Substitutions in a minibinder against a DUF302 protein

The target was a DUF302 domain-containing protein from Desulfovibrio vulgaris. Its site spanned several helices and neighbouring loops, mixing nonpolar patches with charged side chains.

Target sequence: MNAPSPVHHCNAPAEVVWQRVLSMLETLGATVFCTVDHAANASKAGMELPFCRVAIFGKAEVGTPLMQTAPDIALDLPLRCMVREDAGRTVFIHLSPERLAKEYGIPDDHPSLRMMQGALRKLTAAAQGHTA

Starting 93-residue minibinder: SHFLSDDEIDEEFERFLRELLREYGFSERVFELEGGFLAYTKDELRELYRLTRRYAERYGNIEVLKQLIELFRSLFEAAARAAARAGVDLRRR

This is the structural model for those sequences.
């Protein structure tokens, strides 16, 4: 599994940051295939986690050329990002597209790699309440 | 050879962008509006177009450029939806 990005600190409550991320995904024209609410799942099992939600998102126009280039990359697509809370602080984390591309031999000039990099920069900026 | 200069690629992008804006009834002001209706600036779209065009030339694969064009359409569709929700008219010329 590819290592995640550095932790991006967000100066807002986790639910607010989560809504910013979902809104930017809509503006990017991305599909949110599913979300995983780890804190809700932990609570159902009688255990505790702070806020922790993962969005699994993408677009076929980005992902399909990657899978045509390196079919096994499909195991690690679509992309994922996470908003979680730690001691009252909100953080945003996403997968590293550079490490994913290196693992599967995707060329540095592949257009889907550049699209993923751009989308993740804009998602990070949105999570932090900035204009990208 | 079939390879274009950067200037020729940029001219190709400008023609394509004009057609796409016309298809949706937008003006170039769509790139200037506050509120984040488009996730990308015009310069960012040009850079993506250039990189994708070069990749298509290098690998003989026009399909990646077609996929980029469809991505651009989805961005404009998302902008149209956001503008409609906000009561903003993107179609001024």

The binder met the site with a loop and two helices. The loop lay against target Thr27, Leu28 and Lys122, helix 3 ran past target Asp109, Pro111 and Arg114, and helix 4 crossed target Lys59, Glu61 and Met115. All structures and effects on binding were computed, not measured.

Step 1 put lysine in place of binder Leu38, giving a poorer predicted binder. This loop leucine had only grazed target Thr27, and the lysine merely brushed target Ala132, so the contacts did not explain the decline. The starting design was kept.

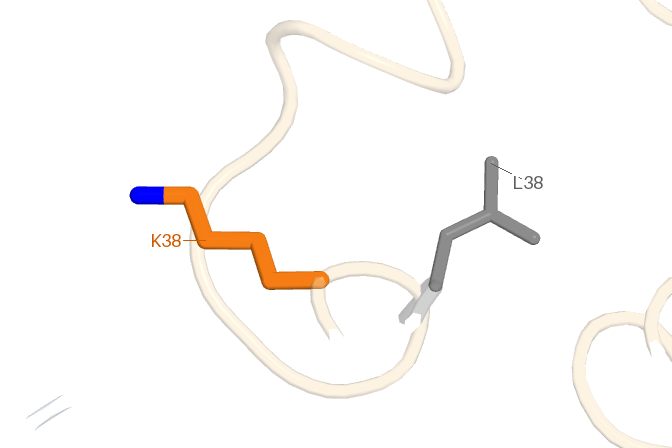
Lysine in place of binder Leu38, with the old side chain gray and the new one orange; target residues, blue in close-ups, are too distant to appear here. Each close-up shows one of several predicted models, with close polar atoms joined by dashes; the text counts only contacts that most of the models share.

Step 2 combined tyrosine in place of binder Phe37 with valine in place of Glu44. By the model, this variant was far less likely to bind. It had no reliable pose and was dropped. Phe37, in the loop, had scarcely reached target Thr27, whereas Glu44, on helix 3, had formed a salt bridge with target Lys122. Losing that charge was a plausible cause, though neither substitution was tested alone.

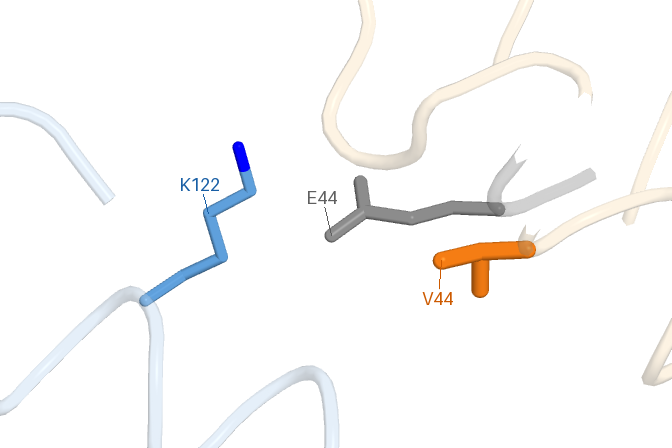
Valine in place of binder Glu44, with target Lys122.

In step 3, aspartate in place of binder Gln67 and arginine in place of Leu75 were predicted to diminish binding greatly. These helix 4 positions had rested against target Glu61 and Leu28, respectively. The variant could not be placed with confidence, but an acid beside a glutamate and a charge against a leucine could both have been unfavorable.

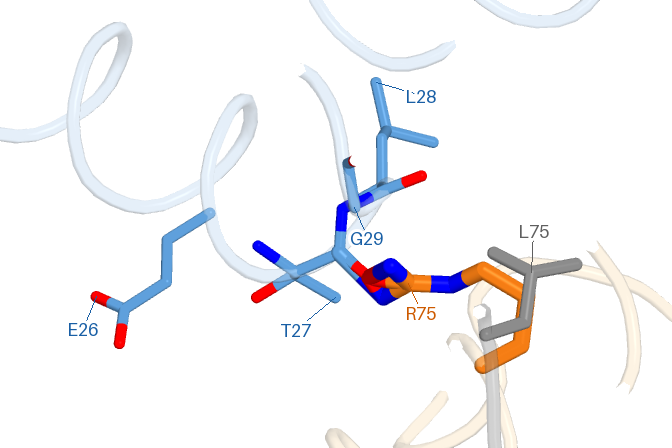
Arginine in place of binder Leu75, with target Glu26, Thr27, Leu28 and Gly29.

Step 4 introduced aspartate in place of binder Glu44 and threonine in place of Tyr55, producing a much poorer predicted binder. Its pose was uncertain. Both helix 3 side chains became shorter, which may have compromised the salt bridge to target Lys122 or the broad contact that the tyrosine had made with target Asp109, His110 and Pro111.

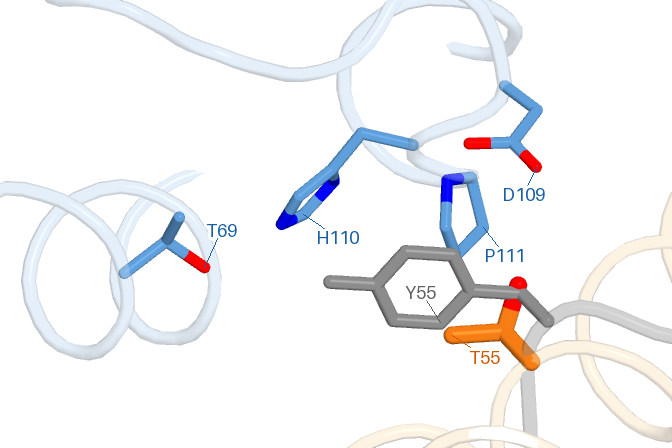
Threonine in place of binder Tyr55, with target Thr69, Asp109, His110 and Pro111.

With aspartate in place of binder Gln67 and lysine in place of Leu75, the step 5 variant was predicted to bind far more weakly. No dependable pose emerged. As in step 3, a positive charge replaced the nonpolar partner of target Leu28, but both variants also carried Asp67, so the cause remained unresolved.

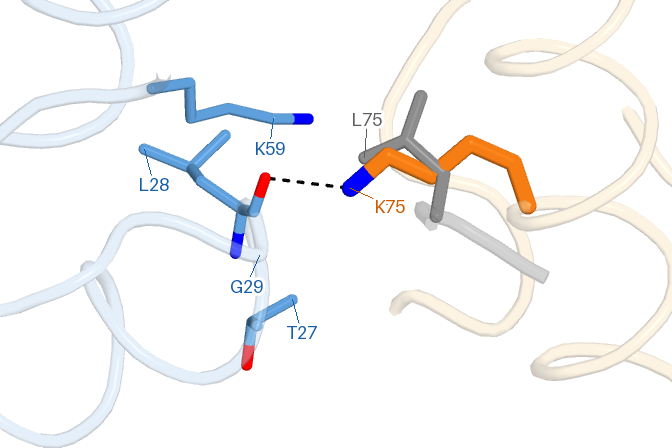
Lysine in place of binder Leu75, with target Thr27, Leu28, Gly29 and Lys59.

Step 6, lysine in place of binder Ala39, made binding much less likely by the model. The alanine had nestled against target Thr27 and Leu28 while its backbone hydrogen-bonded to target Lys122. A long, positive side chain probably fitted poorly there, although no trustworthy pose was available to show it. The starting sequence remained the best design so far.

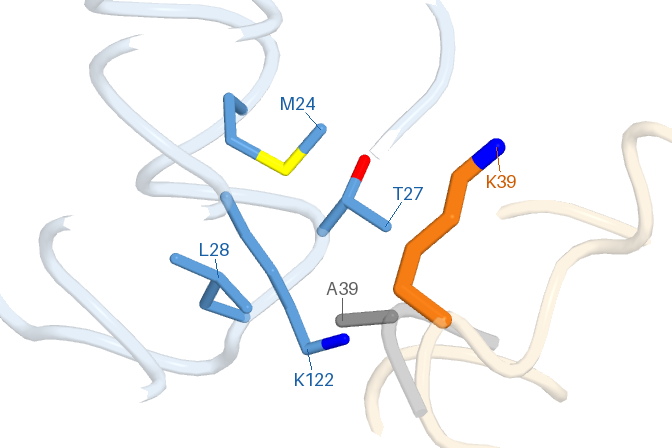
Lysine in place of binder Ala39, with target Met24, Thr27, Leu28 and Lys122.

Step 7, phenylalanine in place of binder Leu48, was predicted to boost binding. The helix 3 leucine had touched target Arg114, and the larger ring reached both Arg114 and Met115, whose sulfur-containing side chain is a good partner for aromatics. Binder Tyr40 also gained contact with target Gly118 and a hydrogen bond to the backbone of target Ala119, suggesting that fuller packing helped seat the loop. This became the best design so far.

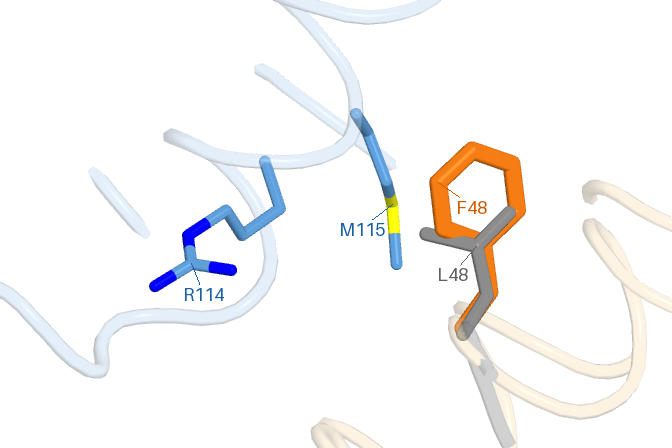
Phenylalanine in place of binder Leu48, with target Arg114 and Met115.

Step 8 put aspartate in place of both binder Glu44 and Phe48, and the result was a far poorer predicted binder. Asp44 kept the salt bridge to target Lys122, and Asp48 formed one with target Arg114. However, the ring's packing was gone, as were binder Tyr40's contacts with target Gly118 and Ala119. The added charge pair apparently could not compensate.

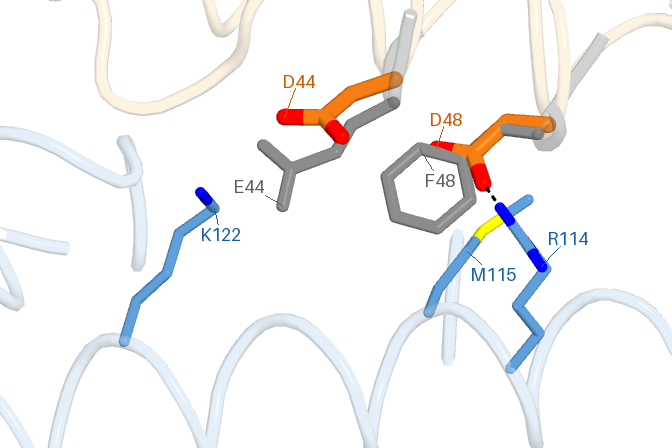
Aspartates in place of binder Phe48 and Glu44, with target Arg114, Met115 and Lys122.

In step 9, glutamate in place of binder Tyr40 was predicted to diminish binding sharply. The tyrosine had lain against target Leu28, Gly118 and Lys122 and hydrogen-bonded to the Ala119 backbone; glutamate offered only a salt bridge to Lys122. Binder Leu68, Leu75 and Arg81 also lost their partners, suggesting that this loop residue helped position helix 4 as well.

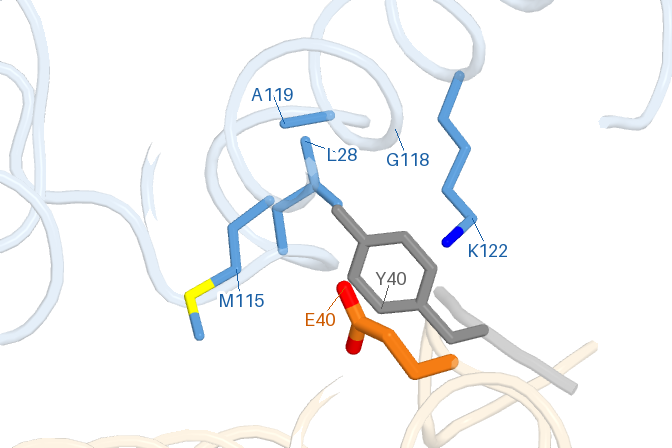
Glutamate in place of binder Tyr40, with target Leu28, Gly118, Ala119 and Lys122.

Step 10 paired tyrosine in place of binder Leu38 with phenylalanine in place of Leu68, and was predicted to weaken binding greatly. Neither ring found a lasting contact, whereas Leu68, on helix 4, had met target Met115. Despite new contacts with target Pro107 and Pro111, binder Tyr40 lost its hydrogen bond and binder Glu47 its salt bridge to target Arg114. The added bulk may have shifted the binder.

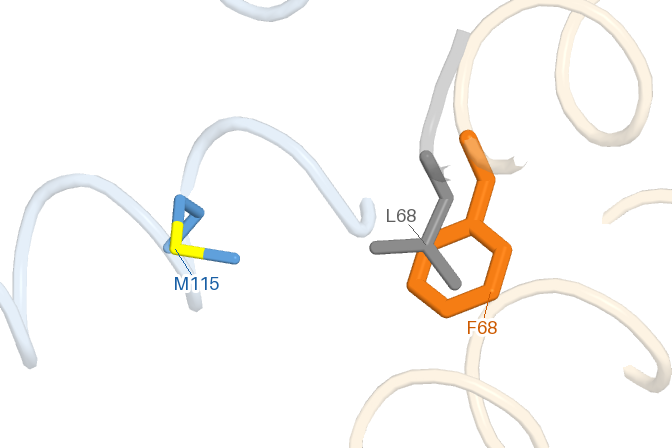
Phenylalanine in place of binder Leu68, with target Met115.

Tyrosine in place of binder Ala39 and leucine in place of Phe48, in step 11, gave a design far less likely to bind, by the model. Tyr39 reached further, to target Met24 and Ala132, but lacked the backbone hydrogen bond to target Lys122. Leu48 touched only target Met115, and binder Tyr40 left target Gly118 and Ala119. Because this also reversed step 7, the effect of Tyr39 was not isolated.

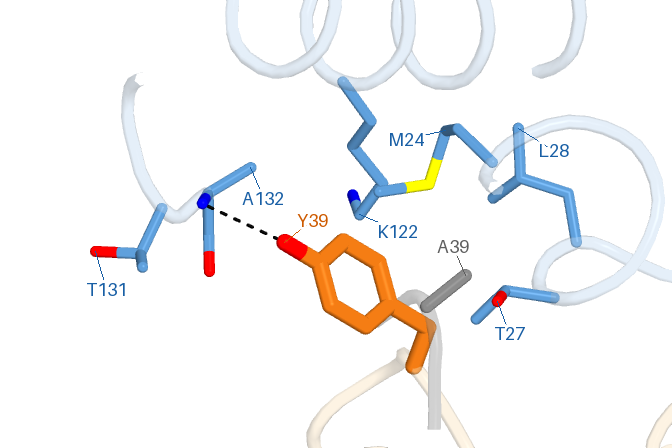
Tyrosine in place of binder Ala39, with target Met24, Thr27, Leu28, Lys122 and Ala132.

Step 12 tested isoleucine in place of binder Ala39 alone and yielded a much poorer predicted binder. Isoleucine added packing against target Met24 and Lys122, yet the backbone hydrogen bond disappeared, and neighbouring binder Tyr40 lost its hold on target Leu28, Gly118 and Ala119. Alanine's small size seemed to be what let the loop sit close.

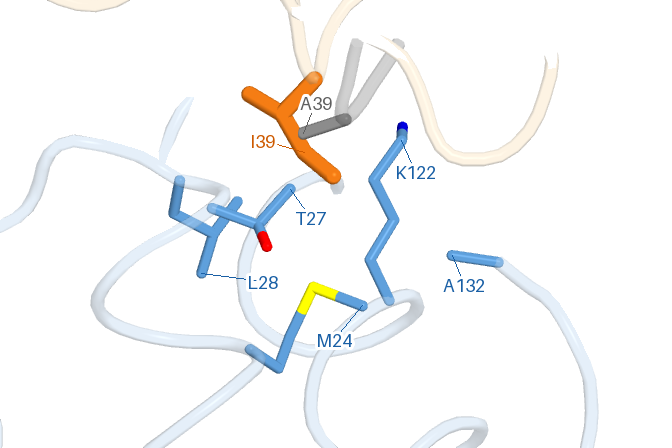
Isoleucine in place of binder Ala39, with target Met24, Thr27, Leu28 and Lys122.

The step 13 variant, with valine in place of binder Leu38 and lysine in place of Leu71, was predicted to bind much more weakly. Its placement was unreliable. Leu38 had been peripheral, but Leu71, on helix 4, had leaned on target Lys59 and Met115. Repulsion between the two lysines was one possible explanation.

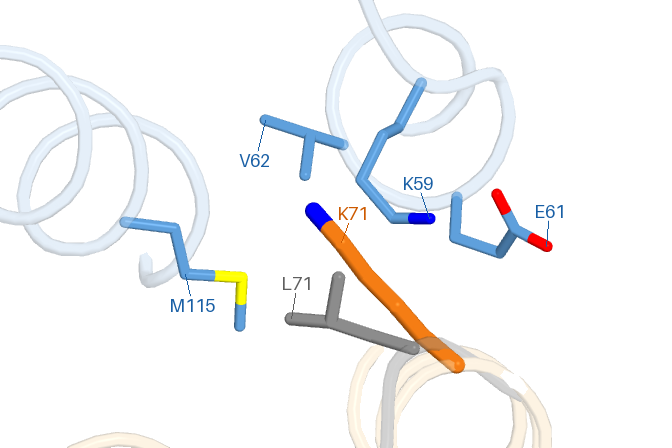
Lysine in place of binder Leu71, laid onto the earlier design's pose, with target Lys59, Glu61, Val62 and Met115.

In step 14, leucine in place of binder Phe37 and phenylalanine in place of Tyr59 left predicted binding about the same. Position 37 still skimmed target Thr27, while position 59, on helix 3, lost faint contacts with target Pro107 and Asp109. Binder Tyr55 traded packing against target Asp109 for a hydrogen bond to Thr69. These edge positions seemed to tolerate mild substitutions, but neither was kept.

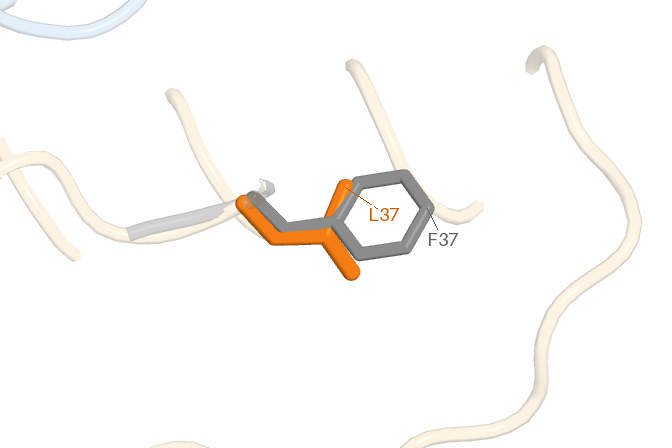
Leucine in place of binder Phe37, with no target residue near enough to draw.

Step 15 brought glutamate in place of binder Ala39 and asparagine in place of Tyr40, making binding far less likely by the model. No convincing pose was found. The pair removed both the small residue and the ring that had met target Leu28, and the outcome agreed with the single substitutions at these positions.

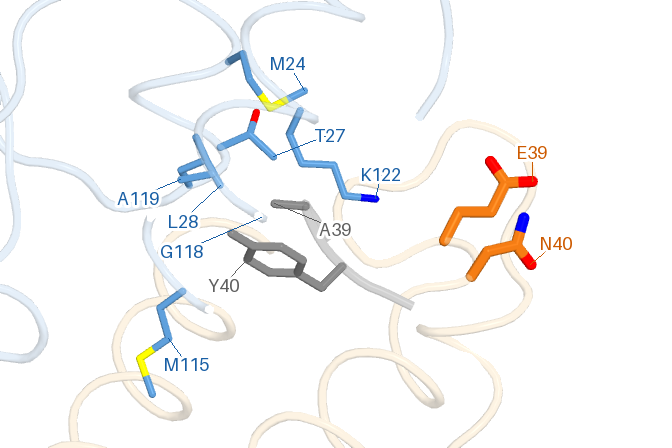
Glutamate in place of binder Ala39 and asparagine in place of Tyr40, laid onto the earlier design's pose, with target Thr27, Leu28, Ala119 and Lys122.

In step 16, alanine in place of binder Val64 and leucine in place of Arg81 were predicted to diminish binding. On helix 4, Val64 had touched target Pro65 and Arg81 had formed a salt bridge with target Glu26. Neither replacement held a contact, and binder Glu70 parted from target Glu61. Any of these losses could have contributed.

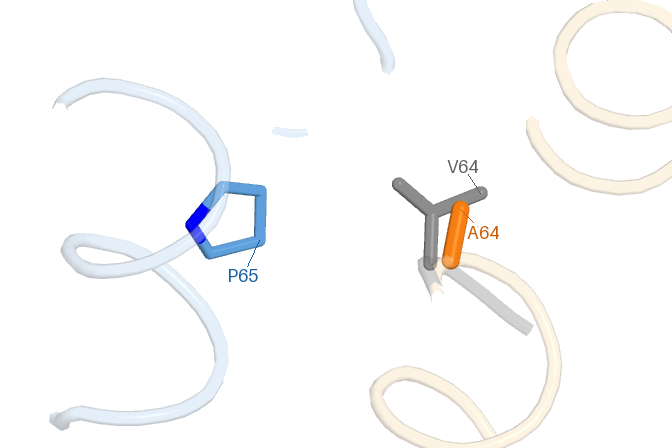
Alanine in place of binder Val64, with target Pro65.

Step 17, glutamine in place of binder Tyr40, produced a far poorer predicted binder. Glutamine hardly reached target Leu28 and Lys122. Binder Ala39 lost its backbone hydrogen bond, and binder Leu75 and Arg81 separated from target Leu28 and Glu26. Since a neutral replacement also fared badly, the missing ring and hydroxyl explained step 9 better than charge alone. The step 7 design remained the best so far.

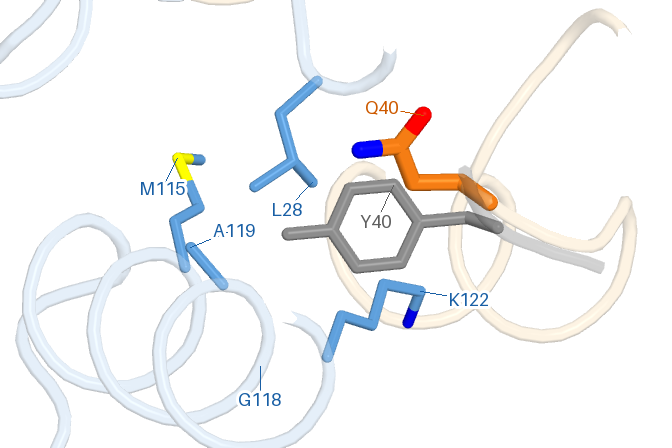
Glutamine in place of binder Tyr40, with target Leu28, Gly118, Ala119 and Lys122.

The step 18 variant, with isoleucine in place of binder Val64 and proline in place of Gln67, was predicted to bind more tightly. Ile64 kept the contact with target Pro65 and added Pro111, while Pro67 preserved those with target Glu61 and Pro65. More nonpolar surface against the target's prolines may have helped, even as binder Glu47 lost its salt bridge to target Arg114. Neither substitution could be credited alone, and both were carried forward.

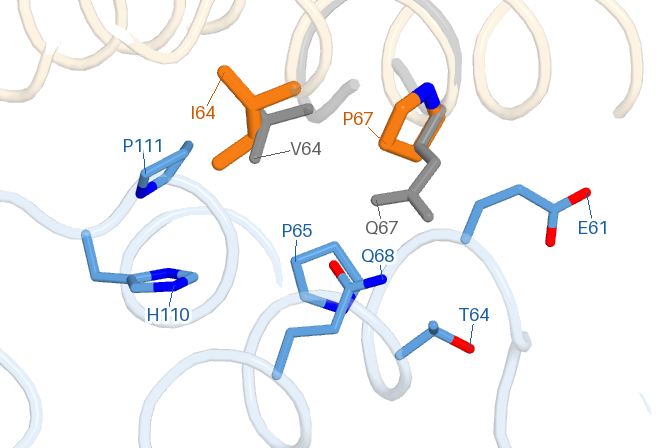
Proline in place of binder Gln67 and isoleucine in place of Val64, with target Glu61, Pro65 and Pro111.

Step 19 combined alanine in place of binder Thr52 with aspartate in place of Leu71, giving a better predicted binder. Ala52, on helix 3, still touched target Pro111. Asp71 gave up target Met115 but stayed against Lys59 and formed a salt bridge with it. Binder Phe48 and Tyr55 also picked up packing against target Arg114 and Pro107, respectively. Charge pairing at position 71 would fit both this result and step 13, although each involved a second substitution. Both substitutions were kept.

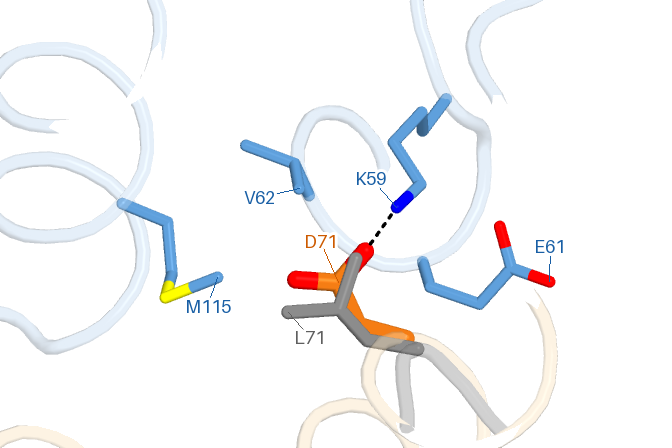
Aspartate in place of binder Leu71, with target Lys59, Glu61, Val62 and Met115.

The best design overall came from step 19 and carried Phe48, Ala52, Ile64, Pro67 and Asp71. It was a far better predicted binder than the starting design, and its interface was modelled with confidence.

Final sequence: SHFLSDDEIDEEFERFLRELLREYGFSERVFELEGGFLAYTKDELREFYRLARRYAERYGNIEILKPLIEDFRSLFEAAARAAARAGVDLRRR

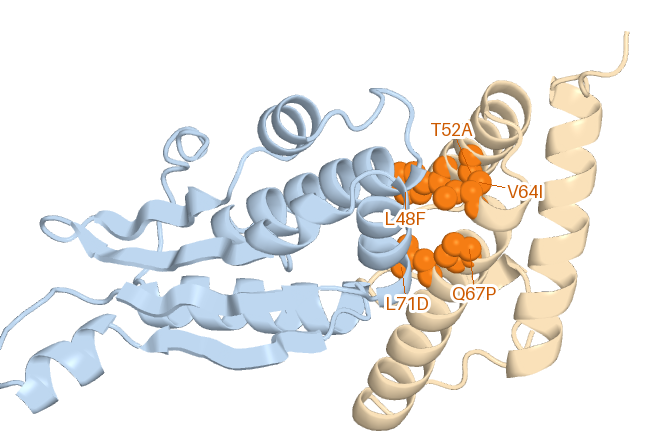
The whole final complex, with the target pale blue, the binder pale orange and side chains that differ from the start as orange spheres.

In the binder's loop, the predictions favored a small residue at 39, with its backbone bonded to target Lys122, and tyrosine at 40, reaching target Leu28, Gly118 and Ala119. On helix 3, they favored an aromatic ring at 48 against target Arg114 and Met115. These preferences had support from single substitutions. Paired substitutions pointed more tentatively to nonpolar residues at 64 and 67 near target Pro65, an acid at 71 facing target Lys59, and keeping binder Tyr55, Leu68 and Leu75 for packing and Glu44 and Arg81 for salt bridges.

The predictions disfavored enlarging binder Ala39 or replacing Tyr40 with a smaller polar residue, along with combinations that put a positive charge at 71 or 75, an acid at 48 or 67, or a ring at 68. New salt bridges and extra packing did not improve predicted binding when they came at the cost of the loop's close fit.